# Side-chain substitutions in a minibinder against a cytochrome P460 domain protein

The target was the cytochrome P460 domain-containing protein of *Enhygromyxa salina*.

Target sequence: MSLRPCLPPRLSLVCSFCLFGLAACAEDEEPETFDPDAVIAEAVDYEANYVRLDLDGVPTAHDSGGMVVARMWANEAGAEVFRTLDPDDPTQMVEMPRGAVFVKENYDLDGNPLDFMQVLAKFEDGYYPDGNDWFSALIQRDGTPLQGRIGKGPEITFCVDCHSSMGKNTDFIIGLPADQLAP

Starting binder: MTDDELQKKYAELFPKYVAEVVERYKAEGKPVSEALNGKGFVLTKAQALEIRKLYEKELTPEELKRVLREQFI

Modelled complex:
Amino acid sequence: MSLRPCLPPRLSLVCSFCLFGLAACAEDEEPETFDPDAVIAEAVDYEANYVRLDLDGVPTAHDSGGMVVARMWANEAGAEVFRTLDPDDPTQMVEMPRGAVFVKENYDLDGNPLDFMQVLAKFEDGYYPDGNDWFSALIQRDGTPLQGRIGKGPEITFCVDCHSSMGKNTDFIIGLPADQLAP
Amino acid sequence: MTDDELQKKYAELFPKYVAEVVERYKAEGKPVSEALNGKGFVLTKAQALEIRKLYEKELTPEELKRVLREQFI
Repeated sequence: MSLRPCLPPRLSLVCSFCLFGLAACAEDEEPETFDPDAVIAEAVDYEANYVRLDLDGVPTAHDSGGMVVARMWANEAGAEVFRTLDPDDPTQMVEMPRGAVFVKENYDLDGNPLDFMQVLAKFEDGYYPDGNDWFSALIQRDGTPLQGRIGKGPEITFCVDCHSSMGKNTDFIIGLPADQLAP
Repeated sequence: MTDDELQKKYAELFPKYVAEVVERYKAEGKPVSEALNGKGFVLTKAQALEIRKLYEKELTPEELKRVLREQFI
């Protein structure tokens, strides 16, 4: 038996739960969670699935002294925003769209491929608040995670520490100068 | 050398070698790659080759390859 509100009693069973629940639940139940395995499978085939971001290889800025050279790739969502980044503008504020994916594939200074790649993907709101919801993976070129460095939390804190310090205002993504961007 | 000893030696030499190359480029009027946000070094390939040459005085090519991979693992 319904609560007998001043409103019509014929609405009590359906309206109290359905109206209340539908308005709140339906708008917040978007199925935009992301699948790590699907992201990695797509990223392994980056030449087929993604667009090239850099023109001619990017020496890494980390503790490698530029002796590891990355080629950078992104899906369309990530690339569209990445190309707007200006690394010389410290006032720029950017948020990457959910579902953006970035790949770095690595080479030595002699142009030989190295056996590891990095994948970053912007996952759903709340996935990893301390890491700005970035999924991170260090993988072999066949997609096998290296030393458990995949997902969020302690296993990938090294990635977050560098990206958060260098890309604080641009959602942990560091842009390229225009003359280093692929056409 | 053990991985811990190698990592320690690499880390000790790194700021010295980077500074050595950067200061030489400035003294010669050559362009130095700019650090993003002023907090790191984005080296050119030419600068990275100079740093590799300095490291090769102290490390074998195999040791250098191993410790560079360790920065990512």

Every structure and binding outcome described here was predicted by computation, not measured.

## Mutant 1

Changing binder Tyr10 to Arg and Thr44 to Val scored far below the starting baseline. Tyr10, in helix 1, had hydrogen-bonded to the backbone of target Asp63 and rested against target Met67, while loop residue Thr44 had no lasting contact. The mutant could not be placed reliably. Losing the tyrosine seemed the likelier cause, though neither substitution was tested alone.

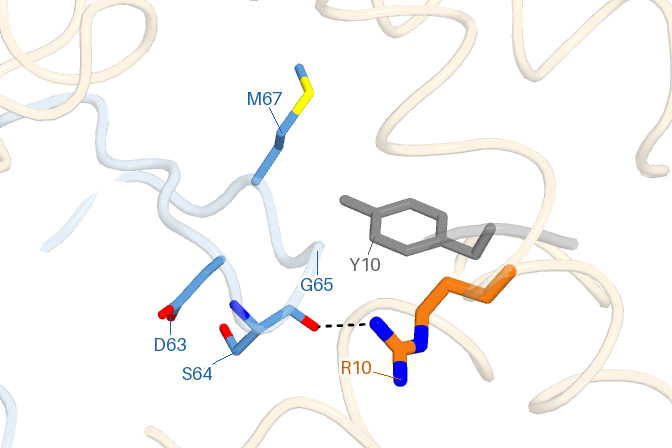
Tyr10 to Arg (old side chain gray, new orange) beside target Asp63 and Met67 (blue). In every panel, a dashed line is a polar contact in that particular model; some don't hold up in repeat predictions, and the text doesn't count them.

## Mutant 2

Leu68 to Phe with Phe72 to Ile ranked far worse. In helix 3, Leu68 had touched target Ser64 and Met67, and Phe72 had covered target Thr60, Ser64, Val68 and Phe116. No dependable binding arrangement emerged although both positions stayed hydrophobic, suggesting that shape mattered here.

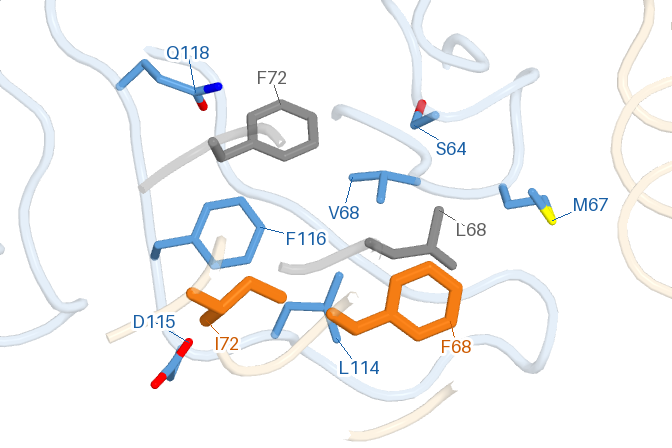
Leu68 to Phe and Phe72 to Ile, overlaid on the baseline pose, near target Met67, Val68 and Phe116.

## Mutant 3

Ile51 to Val with Leu68 to Phe underperformed severely in silico. Ile51, in helix 2, and Leu68 had both leaned on target Met67. Shortening one and enlarging the other may have spoiled the fit around that methionine, but the new contacts were too uncertain to tell.

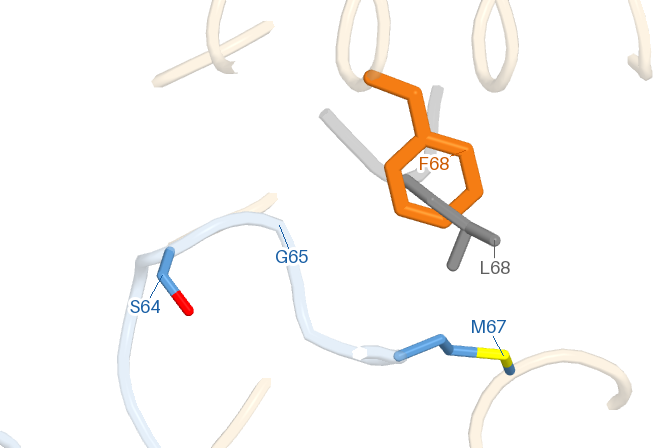
Leu68 to Phe beside target Ser64, Gly65 and Met67.

## Mutant 4

Leu43 to Asn with Leu68 to Tyr scored below the baseline. Loop residue Leu43 had lain against target Gly65, whereas the polar Asn only grazed target Pro59. Tyr68 kept target Met67 but exchanged Ser64 for Val68. The binder shifted, and its Lys45 gained a salt bridge and hydrogen bond with target Asp56, apparently too little to offset losses that included the Tyr10 hydrogen bond.

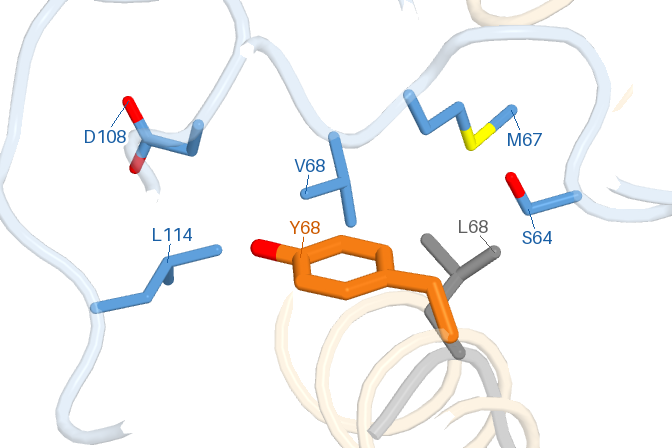
Leu68 to Tyr beside target Ser64, Met67 and Val68.

## Mutant 5

Phe14 to Tyr with Arg52 to Glu was computed to be highly unfavorable, leaving the binder's placement uncertain. Phe14, in helix 1, had contacted target Asp63 and Gly65. Arg52, in helix 2, had lain along target Met67 and Leu109 and formed a salt bridge with target Asp110. Glutamate could repel that aspartate, although the added hydroxyl at position 14 may also have contributed.

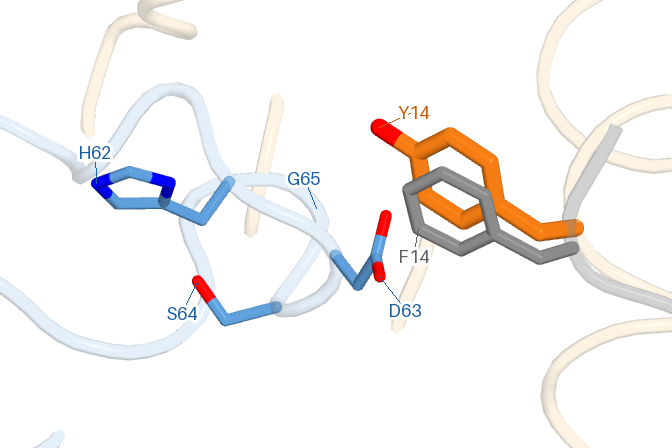
Phe14 to Tyr, overlaid on the baseline pose, near target His62, Asp63 and Gly65.

## Mutant 6

Ala48 to Glu with Gln71 to Leu was predicted to destabilize the complex greatly. Ala48, in helix 2, had nestled against target Gly66, Met67 and Leu109, and Gln71, in helix 3, had touched target Asp63. No convincing complex emerged, perhaps because the alanine's largely nonpolar niche could not accommodate a long, charged side chain.

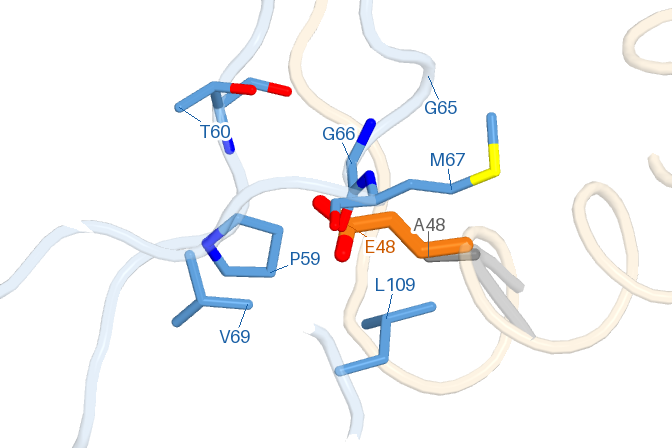
Ala48 to Glu, overlaid on the baseline pose, near target Gly66, Met67 and Leu109.

## Mutant 7

Asn37 to Arg with Arg52 to Ile ranked much worse, with no trustworthy placement. Loop residue Asn37 had hydrogen-bonded to the backbone of target Met166. Isoleucine could not reproduce Arg52's salt bridge to target Asp110, a plausible but unisolated cause.

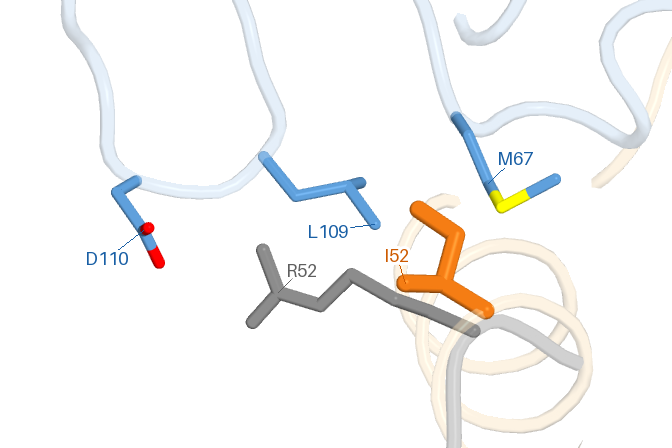
Arg52 to Ile, overlaid on the baseline pose, near target Met67, Leu109 and Asp110.

## Mutant 8

Leu36 to Lys with Asn37 to Phe outperformed the baseline in silico, and both substitutions were carried forward. Leu36 had touched target Pro87 and Ile174, while Lys36 found no consistent partner. The binder shifted, and Phe37 replaced the asparagine's hydrogen bond with packing against target Ala61, Met166 and Ile174. The ring may have taken over the loop's hydrophobic role, though the gain belonged to the pair.

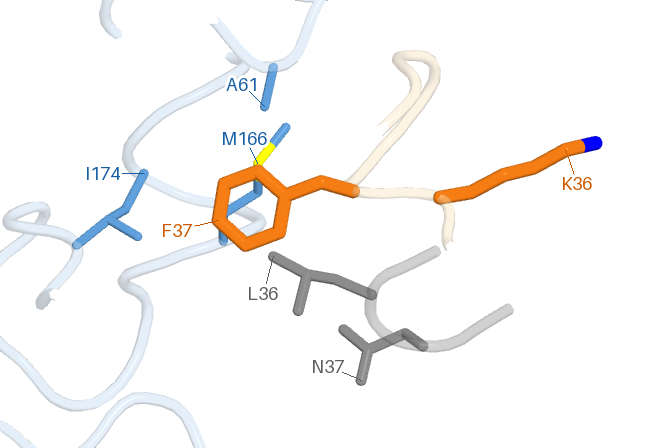
Leu36 to Lys and Asn37 to Phe near target Ala61, Met166 and Ile174, with the old binder overlaid on the new pose.

## Mutant 9

Leu68 to Phe with Arg69 to Lys scored far below the new baseline. Arg69, in helix 3, had formed a salt bridge with target Asp115 and touched target Phe116 and Leu146; lysine kept none of this. Phe68 met target Gly66, Met67 and Val68, but the binder moved, losing the Tyr10 hydrogen bond and the contacts of Phe14 and Leu43 with target Gly65. As in mutant 4, a ring at position 68 may have displaced it.

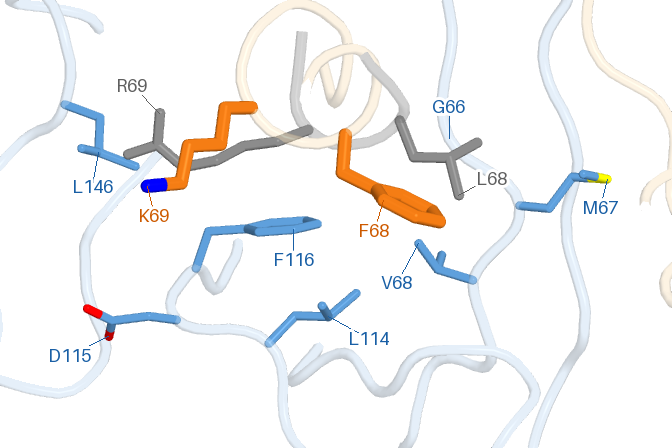
Leu68 to Phe and Arg69 to Lys near target Met67, Asp115 and Phe116.

## Mutant 10

Phe41 to Tyr with Leu43 to Phe ranked better and became the baseline. In the loop, Phe41 had skimmed target Thr60, Ala61 and His62, and Tyr41 brushed only His62. Phe43 sat against target Gly65, as leucine had. A flat ring might cover glycine's exposed backbone better, but the contacts did not clearly explain the gain.

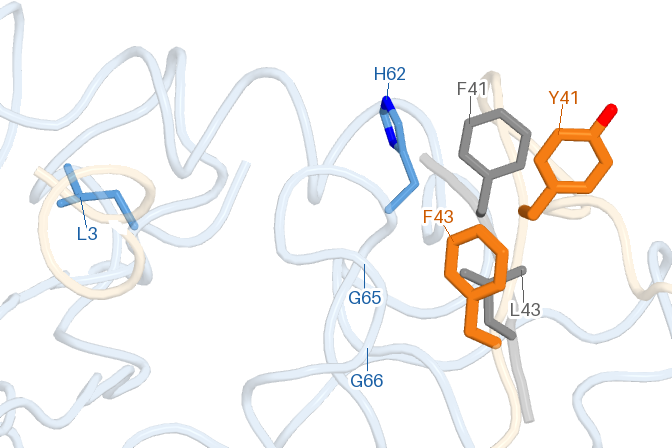
Phe41 to Tyr and Leu43 to Phe near target His62, Gly65 and Gly66.

## Mutant 11

Phe14 to Ile with Tyr41 to Leu was computed to be strongly unfavorable. Phe14 had spanned target His62, Asp63 and Gly65, whereas isoleucine reached only target Ser64, and Leu41 lost the tyrosine's faint contact. Binder Tyr10 lost its hydrogen bond, and both it and Ala48 left target Met67, suggesting that one or both rings had helped seat their neighbors.

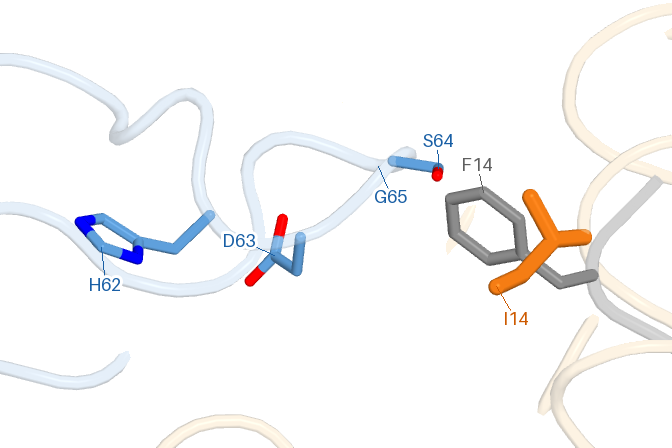
Phe14 to Ile beside target His62, Asp63, Ser64 and Gly65.

## Mutant 12

Arg69 to Glu with Glu70 to Asn scored about level with the baseline and was not kept. Arg69 had touched target Phe116 and Leu146, by now without its salt bridge. Glu69 met target Leu114, Asp115 and Phe116 and hydrogen-bonded to the Asp115 backbone. Asn70 gave up a glancing contact with target Gln147. The new contacts may have balanced packing lost elsewhere.

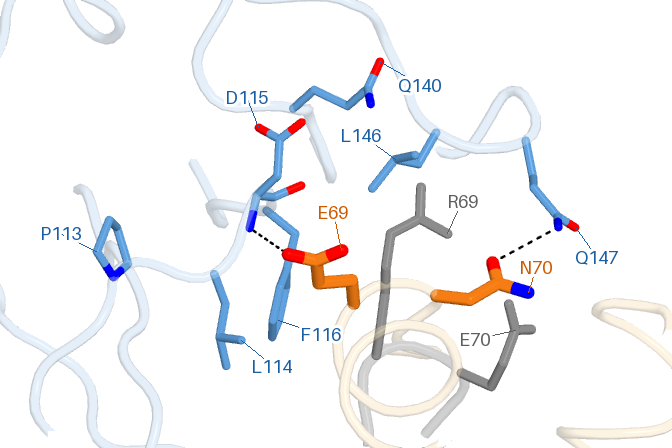
Arg69 to Glu and Glu70 to Asn near target Asp115, Phe116 and Gln147.

## Mutant 13

Lys36 to Leu with Ala48 to Glu underperformed heavily in silico, giving no reliable arrangement. In this baseline, Lys36 had a salt bridge to target Asp88 and a hydrogen bond to the backbone of target Pro87. A leucine side chain could make neither, and Glu48 may again have crowded target Gly66, Met67 and Leu109.

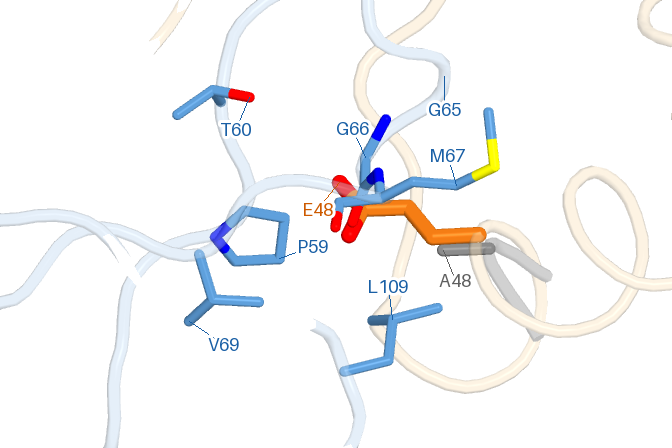
Ala48 to Glu, overlaid on the baseline pose, beside target Gly66, Met67 and Leu109.

## Mutant 14

Tyr10 to Ser with Ala48 to Gln ranked far worse, and the binder's position was unresolved. Serine was probably too short to reach target Asp63 and Met67 as tyrosine had. Glutamine brought glutamate's bulk without its charge, which fitted a size limit at position 48 but did not establish one.

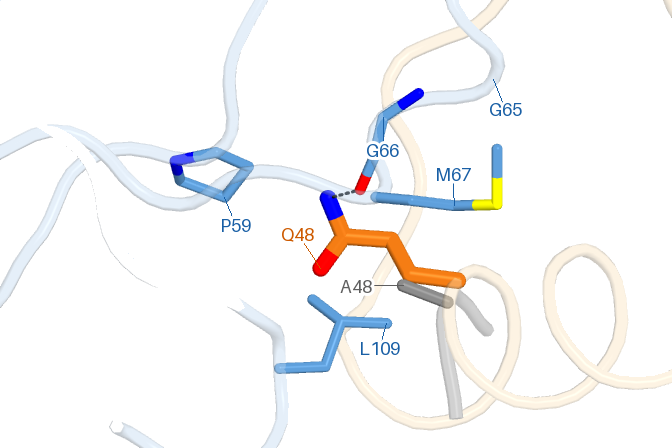
Ala48 to Gln beside target Gly66, Met67 and Leu109.

## Mutant 15

Lys65 to Phe with Phe72 to Ser was predicted to destabilize the complex severely. Phe65, in helix 3, kept the lysine's contact with target Leu114 and added Phe116. Ser72 retained only target Phe116, abandoning Thr60, Ser64, Val68 and Leu138, and binder Ile73 lost its backbone hydrogen bond to target Arg149. Uncovering this largely hydrophobic patch probably outweighed the gains.

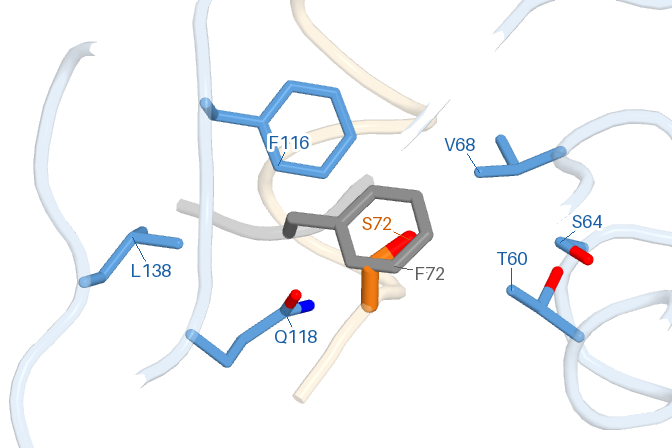
Phe72 to Ser near target Thr60, Val68, Phe116 and Leu138.

## Mutant 16

Ile51 to Val with Arg52 to Leu scored far below the baseline and yielded no credible placement. Valine offered less surface to target Gly65 and Met67, which Ile51 had touched, and leucine could not pair with target Asp110. Every mutant lacking Arg52 fared poorly, consistent with a role for its charge, although each carried a second substitution.

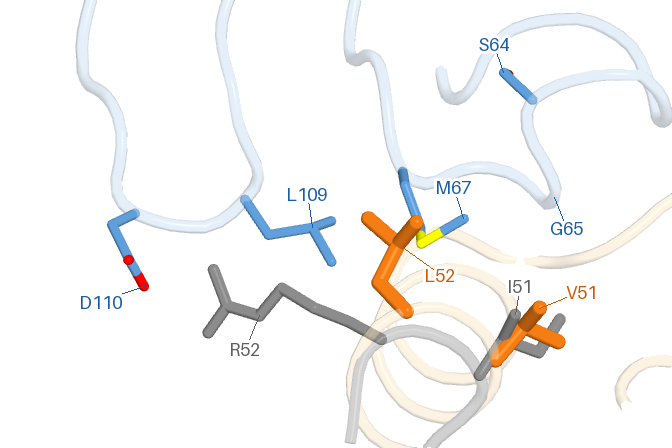
Ile51 to Val and Arg52 to Leu, overlaid on the baseline pose, near target Met67 and Asp110.

## What the predictions favored

Mutant 10 was the best design and ranked far better than the start. It carried Leu36 to Lys, Asn37 to Phe, Phe41 to Tyr and Leu43 to Phe, and its interface was predicted with confidence.

Final binder: MTDDELQKKYAELFPKYVAEVVERYKAEGKPVSEAKFGKGYVFTKAQALEIRKLYEKELTPEELKRVLREQFI

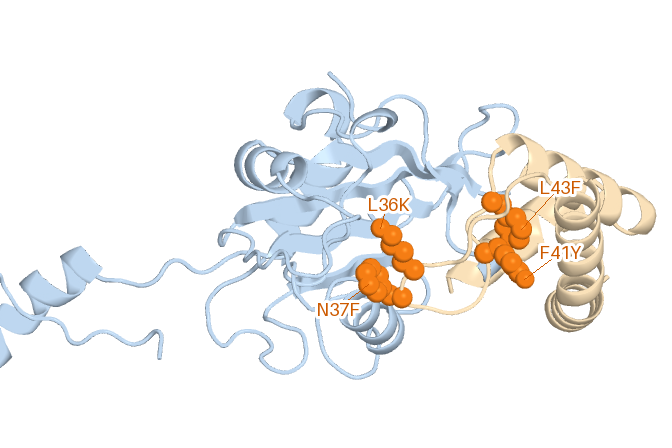
The final complex, with the target pale blue, the binder pale orange and the substituted side chains as orange spheres.

The predictions favored a binder that enclosed the target stretch from His62 to Val68, with binder Tyr10, Ala48, Ile51, Arg52, Tyr55 and Leu68 gathered around target Met67. Because substitutions came in pairs, the preferences at single positions remained inferences: a hydrogen-bonding ring at 10, phenylalanine at 14 and 72, a small residue at 48, aliphatic side chains at 51 and 68, and a positive charge at 52 facing target Asp110.

The computed gains came from the binder's loop, with lysine at 36 near target Asp88, rings at 37 and 43 against target Met166 and Gly65, and a peripheral tyrosine at 41. Positions 69 and 70 tolerated a joint change in charge. The predictions disfavored designs that enlarged Ala48, put a ring at 68, replaced Arg52, or removed the rings at 10, 14 or 72.